# Recognition of a YlxP-like protein by a minibinder

The target is a YlxP-like protein from unclassified Acidobacteriota: MFVAIVCCELHLPHAGSLKSKRRVVRSLLDRLHERARVSVAETAFHDLHQRAEIGIAAVAAQAGGLERLCDELRRLVEAEPEAVVTRWDAQLLEEAP

The starting minibinder has 93 residues: SLRAEAEPADLTAESMERALAAIVEEARRKYPPDKIEASPNNPFGEKGTEIWNRILLLKQALIAYKKGDPGSPDGRSLEEMQAMALELVDMLA

The predicted pose of the binder on its target:
């Protein structure tokens, strides 16, 4: 069994309020979830209007499928016109015997 | 080099994507957002803010170009995007 864990940091240079940031982040979370049925959440910087961290978790029987999924999810996040991905840390974990 | 990425042999959407990625990586190293957000009244914070604003504008131009919507407010030609990228390279030098 394989698990993918992604930590993605975003910078939103044009967000002028927490409300505007949260709208962008919520939209991203919804799109990520709809696209892949993964577990997603905003995980840090909740009180900063120009920064966000999102976490993504997924499971699969094979590592290759998770790698392709993470690449696809990264492209989805990178297509957001109101945010810049400043960090994308993806870890692939195998269940220990 | 960063300048080499902004001056590719073939000017295409793909080469501009690579240039943008390289610019983002360098900006993250030199002007990390957590360091510039905290100090808006200093020259480092002001320059970092301008760099990230210009990065977003270049990203938006590239998105508009790939959609085939050059008439959008964000629309730019590949040559204009290259000029934007080269200005960022100079700012990050």

The site combines the target's strand residues His11, Val84 and Thr86 with its Pro13–His14 loop and a helix end and turn running from Glu78 to Ala83. The binder's third helix covers most of this surface, assisted by its second helix and the loop between them. All structures and effects described here come from comparing computed models, and none is measured.

## The third helix and the adjoining loop

The first mutant has leucine in place of Thr49 and phenylalanine in place of Leu56, both on the third helix. Thr49 makes no steady contact, while Leu56 rests against target Pro13, His14, Glu82 and Ala83. The modelled interaction gets much stronger, and this becomes the current lead. Phe56 also reaches target Val84, and Leu49 grazes target His11. The binder shifts, giving up some contacts while its Arg28 gains a salt bridge to target Glu78. The ring probably fills the site better, though neither change is tested alone.

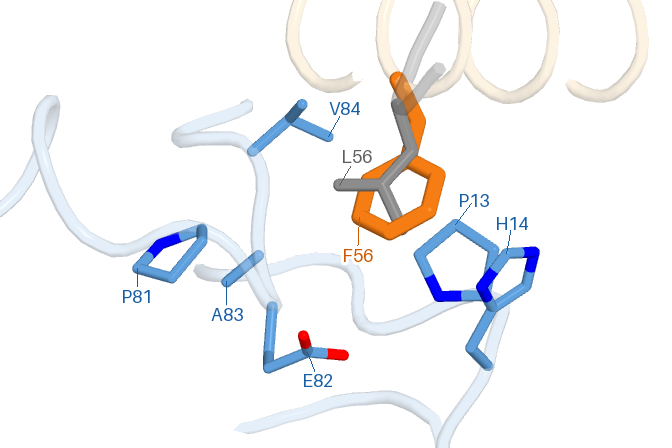
Phenylalanine in place of Leu56 near target Pro13, His14 and Val84, with the old side chain gray, the new orange and target residues blue. Dashes in these pictures mark polar contacts in a single prediction; the description keeps to bonds found in a majority of the models.

Alanine in place of Glu37 and glutamine in place of Asn41 alter loop residues that have no steady target partner. The pair is expected to enhance affinity and is carried forward. Gln41 meets target Leu48, Ala37 stays free, and binder Asp34 loses a backbone hydrogen bond to target Arg51. Glutamine's longer reach may account for the gain.

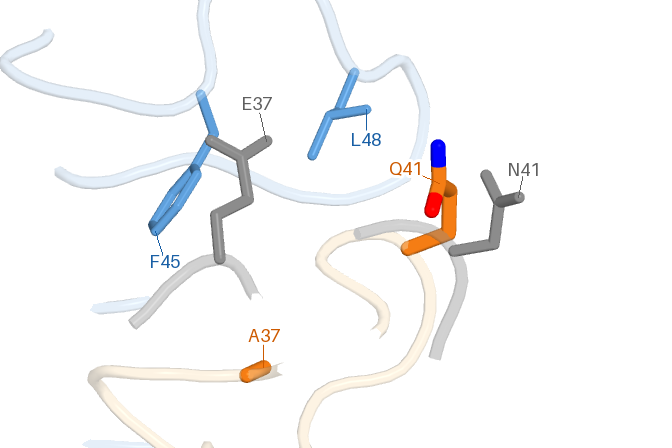
Glutamine in place of Asn41 and alanine in place of Glu37, with target Phe45 and Leu48.

## The target's strands and helix end

Arginine in place of Val24, on the second helix, comes with histidine in place of Asn53, on the third. Val24 brushes target Val85, and Asn53 hydrogen-bonds to target His11. The modelled interface deteriorates sharply, and the current lead stands. No reliable pose emerges, so crowding by the larger side chains is only a possibility.

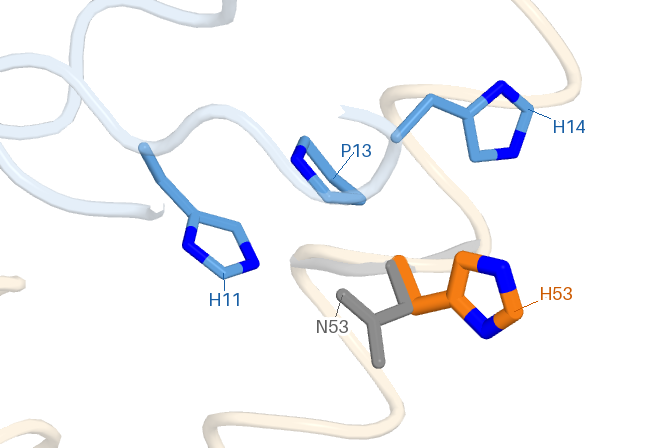
Histidine in place of Asn53, overlaid on the lead's pose beside target His11, Pro13 and His14.

Another mutant carries serine in place of Arg28 and phenylalanine in place of Ile63. From the second helix, Arg28 pairs with target Glu78, bonds to the target's Val85 backbone and lies along target Thr86; Ile63 touches target Pro81. These changes are expected to reduce affinity greatly, and the binder cannot be placed with confidence. Serine is presumably too short for arginine's contacts, and the ring may also fit poorly.

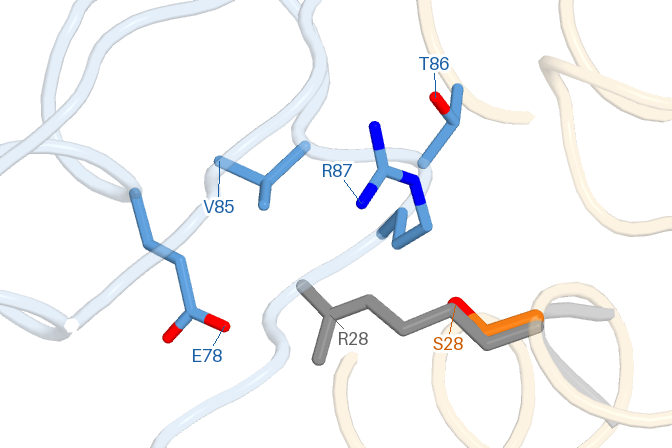
Serine in place of Arg28, overlaid on the lead's pose near target Glu78, Val85 and Thr86.

Aspartate in place of Pro43 accompanies methionine in place of Lys59. The loop proline leans on target Arg51, while Lys59 hydrogen-bonds to the backbone of target Glu78, Glu80 and Ala83. The modelled interaction gets far weaker, with no dependable pose. Lysine's ammonium group suits the carbonyl oxygens exposed at a helix end, and methionine probably leaves them unsatisfied.

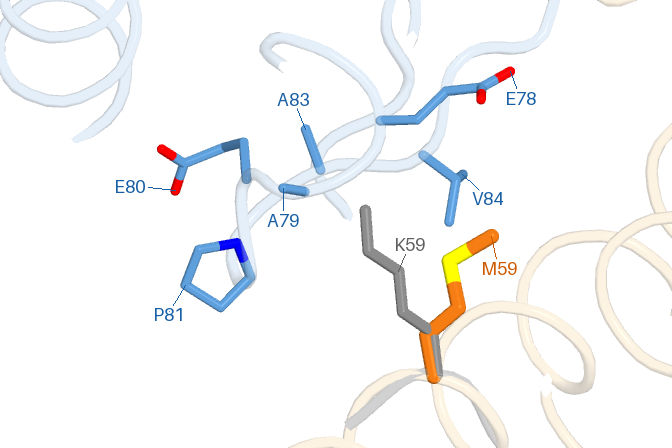
Methionine in place of Lys59, overlaid on the lead's pose at target Glu78, Glu80 and Ala83.

Lysine in place of Pro43 is paired with glutamine in place of Trp52, a third-helix residue that covers target Thr86. The modelled interface deteriorates severely, and the pose is uncertain. Glutamine offers less packing surface, and lysine may repel target Arg51, the proline's partner. Since both charges fare badly at position 43, losing proline's shape could matter more.

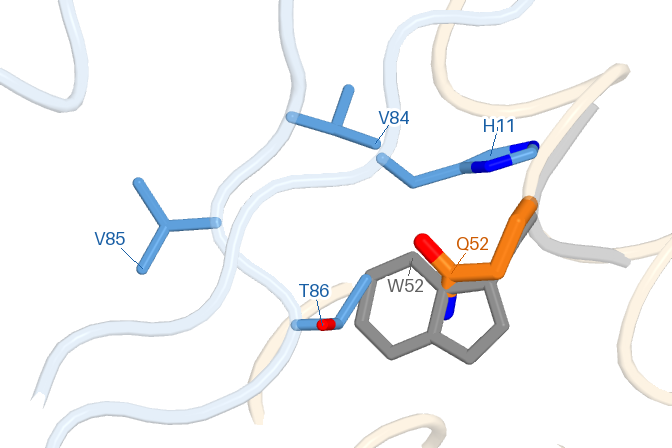
Glutamine in place of Trp52, overlaid on the lead's pose near target His11, Val84 and Thr86.

Histidine in place of Phe44 and aspartate in place of Asn53 both alter neighbors of target His11. Asn53 bonds to it, and the loop's Phe44 lies against it and target Thr86. A large reduction in affinity is expected, and no convincing pose remains. The loss of a nonpolar ring, of an amide hydrogen-bond donor, or of both could be responsible.

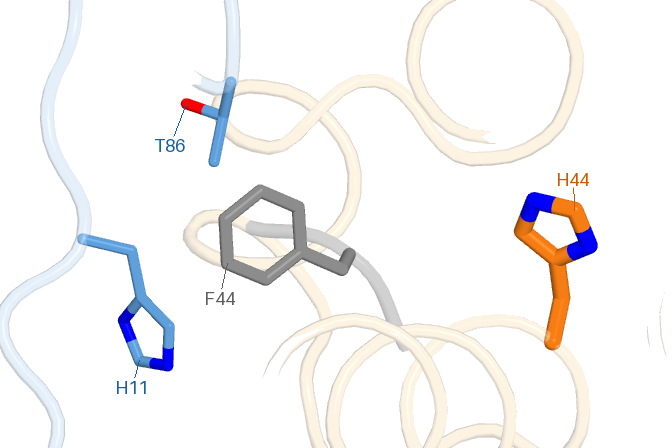
Histidine in place of Phe44, overlaid on the lead's pose beside target His11 and Thr86.

## The edges of the site

In the loop, tyrosine in place of Pro33 joins tryptophan in place of Pro40. Pro33 contacts target Glu9, Thr86 and Arg87, and the Pro40 backbone bonds to target Arg51. The modelled interaction gets much weaker. Tyr33 finds hydrogen bonds to the backbone of target Leu10 and His11, but Trp40 loses the backbone bond and merely skims target Leu48. The prolines may hold a loop shape worth more than the new contacts.

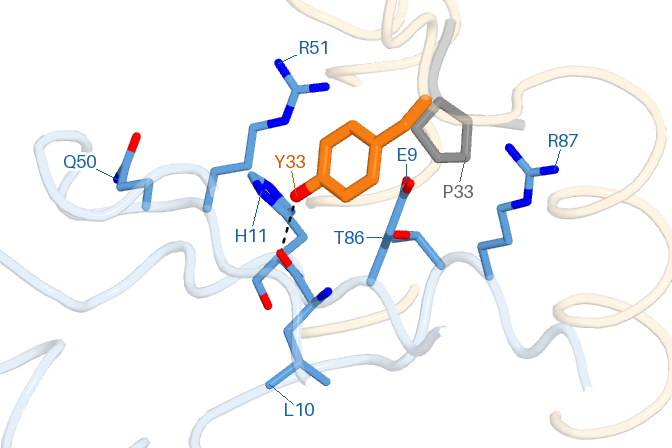
Tyrosine in place of Pro33, among target Glu9, Leu10, His11 and Arg51.

Arginine in place of Lys35 and valine in place of Ile63 each preserve side-chain character. Lys35, in the loop, only grazes target Asp89, while Ile63 sits against target Pro81. The modelled interface deteriorates greatly, leaving the binder's position unsettled. Valine may fall short of the proline, but the contacts do not explain so large an effect.

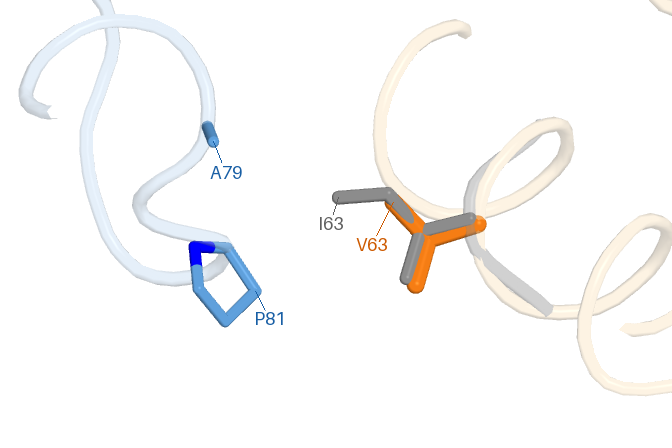
Valine in place of Ile63, overlaid on the lead's pose near target Ala79 and Pro81.

## The aromatic center and the second helix

Alanine in place of Leu49 comes with leucine in place of Phe56. Leu49 brushes target His11, and Phe56 spans target Pro13, His14 and Glu82 through Val84. This mutant is expected to reduce affinity substantially. Leu56 keeps the same neighbors, Ala49 has none, and binder Arg28 loses its salt bridge and backbone bond. The larger pair therefore seems to support a pose that engages Arg28.

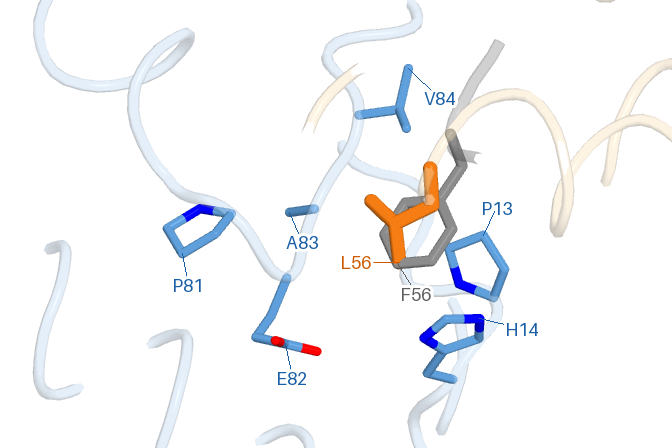
Leucine in place of Phe56, with target Pro13, His14 and Val84.

Methionine in place of Arg28 and lysine in place of Trp52 change residues that both rest on target Thr86, with the arginine also bridging to target Glu78. The modelled interaction gets far weaker, and no trustworthy pose results. Methionine cannot reproduce arginine's polar bonds, and lysine may be costly to bury where the indole lies.

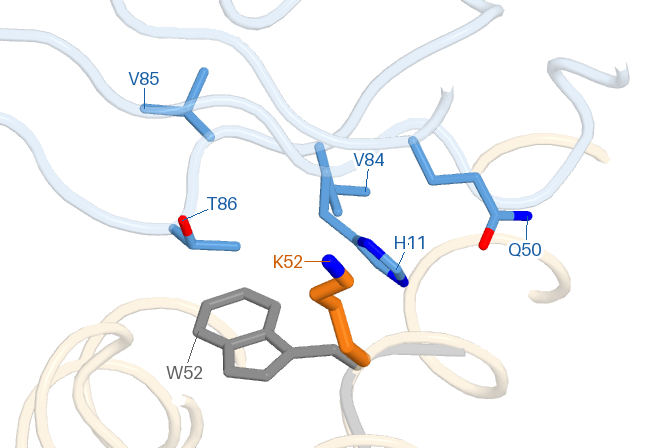
Lysine in place of Trp52, overlaid on the lead's pose near target His11, Val84 and Thr86.

Next come tryptophan in place of Arg28, the partner of target Glu78, and glutamine in place of Pro43, the neighbor of target Arg51. The modelled interface deteriorates sharply, without a well-defined pose. Like serine and methionine, tryptophan lacks a positive charge, suggesting that bulk cannot stand in for the salt bridge, although the loop change may contribute.

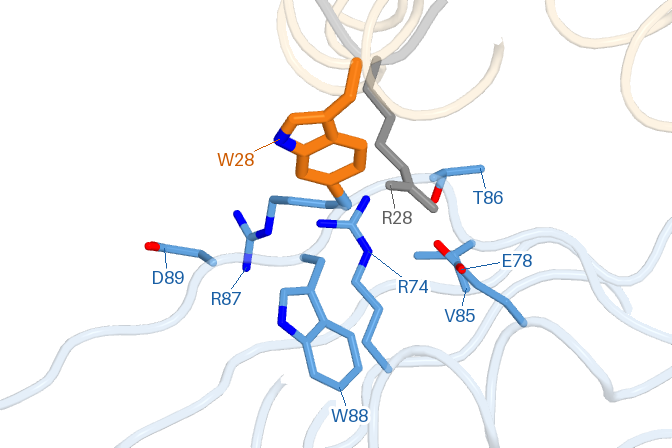
Tryptophan in place of Arg28, with target Arg74, Glu78, Val85 and Thr86.

## Along the third helix

Glutamine in place of Pro40 and tyrosine in place of Asn53 alter residues that hydrogen-bond to target Arg51 and His11, respectively. The modelled interaction gets much weaker. The binder adopts a different pose, with Gln40 free and Tyr53 bonding to target Arg87 and Asp89. Tyrosine may be too large for the original arrangement.

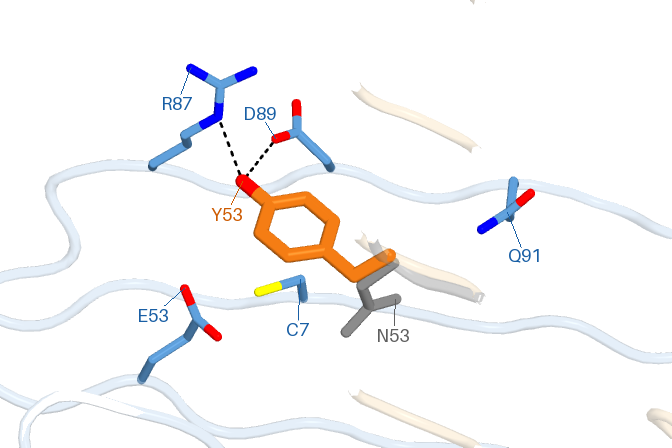
Tyrosine in place of Asn53 near target Cys7, Glu53, Arg87 and Asp89, with the old binder overlaid on the new pose.

Tyrosine in place of Leu49 is combined with threonine in place of Gln60. Leu49 lightly contacts target His11, and Gln60 bonds to the backbone of target Pro81. The combination is expected to reduce affinity. Tyr49 settles against target His11 and bonds to target Gln50, but Thr60 hardly reaches the proline. The lost backbone bond plausibly outweighs the added contacts.

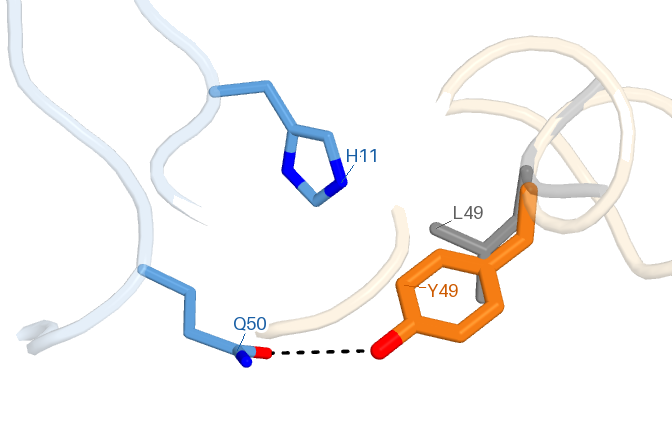
Tyrosine in place of Leu49, beside target His11 and Gln50.

Lysine in place of Ile36 is combined with arginine in place of Gln60. Ile36, in the loop, has no steady partner, whereas Gln60 holds the backbone of target Pro81. The modelled interface improves, and this mutant becomes the current lead. Arg60 keeps the backbone bond and adds a salt bridge to target Glu82. That is the likelier source of the gain, since Lys36 makes no lasting contact.

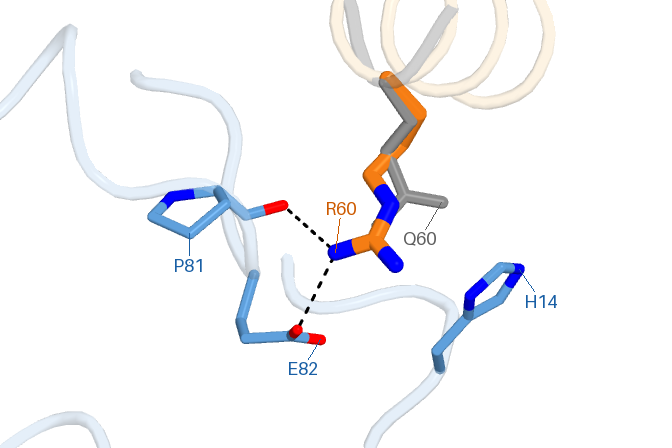
Arginine in place of Gln60, with target His14, Pro81 and Glu82.

Alanine in place of Leu49 and leucine in place of Phe56 now recur in this lead, where Leu49 still grazes target His11 and Phe56 lies between the target's Pro13 and Glu82 loops. The modelled interaction gets weaker, though less steeply than before. Ala49 loses contact, Leu56 retains the ring's neighbors, and binder Asn53 switches from target His11 to His14. Binder Arg28 keeps its bonds this time, which may soften the loss.

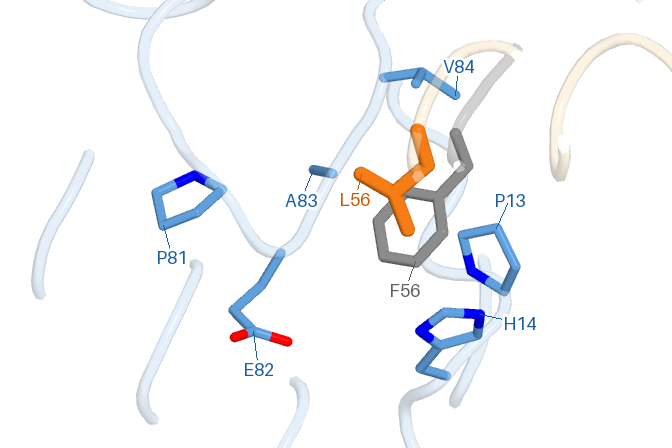
Leucine in place of Phe56, among target Pro13, His14, Glu82 and Ala83.

## The turn after the target's helix

Proline in place of Arg28 accompanies arginine in place of Lys59. Arg28 engages target Glu78, Val85 and Thr86, and Lys59 bonds to backbone oxygens around the turn. The changes are expected to reduce affinity greatly, and the pose becomes unreliable. Proline removes the salt bridge and may distort the second helix, while arginine's broad tip may not fit where lysine's does.

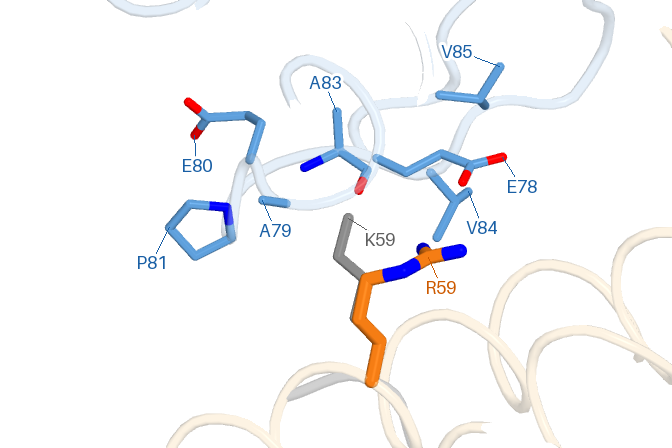
Arginine in place of Lys59, overlaid on the lead's pose at target Glu78, Glu80 and Ala83.

Aspartate in place of Pro40 and tyrosine in place of Lys59 change the hydrogen-bond partners of target Arg51 and of the same turn. The modelled interface deteriorates severely, with no secure placement. Tyrosine probably cannot serve the clustered carbonyls as lysine does, and the loop may also loosen.

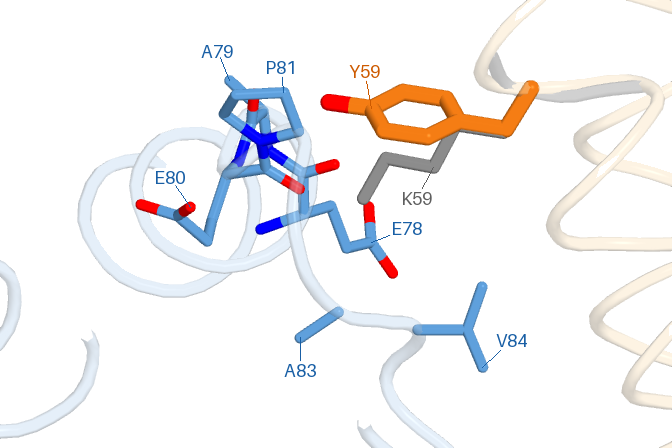
Tyrosine in place of Lys59, overlaid on the lead's pose at target Glu78, Glu80 and Ala83.

## What the site favors

The best design carries Lys36, Ala37, Gln41, Leu49, Phe56 and Arg60, and its confidently modelled interface is much improved over the start: SLRAEAEPADLTAESMERALAAIVEEARRKYPPDKKAASPQNPFGEKGLEIWNRIFLLKRALIAYKKGDPGSPDGRSLEEMQAMALELVDMLA

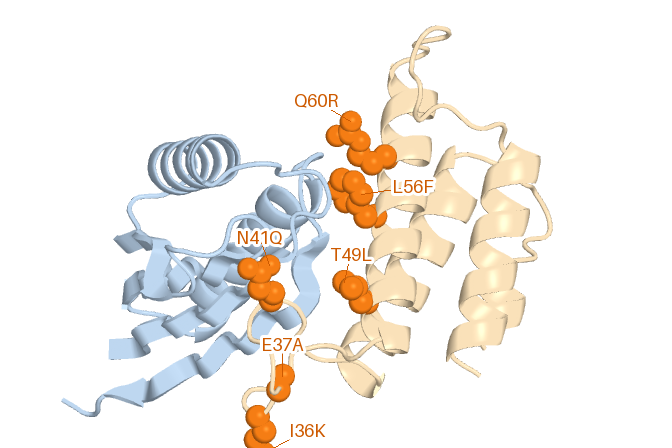
The final complex, with the target pale blue, the binder pale orange and side chains that differ from the start as orange spheres.

The predictions favor a binder with an aromatic center flanked by positive charges. Phe56 fills the space by target Pro13, His14 and Val84, together with Leu49 nearer target His11, while Phe44 and Trp52 cover target Thr86. Arg28 and Arg60 pair with target Glu78 and Glu82, and Lys59 caps the target's helix end. The models also prefer a small neutral amide at binder position 53, isoleucine at 63, glutamine at 41 and the loop prolines at 33, 40 and 43.

They disfavor replacing the binder's Arg28 or Lys59, putting polar residues in place of its aromatic rings, shortening residue 60 or exchanging those prolines. Because every mutant pairs its changes, each single-position preference remains an inference.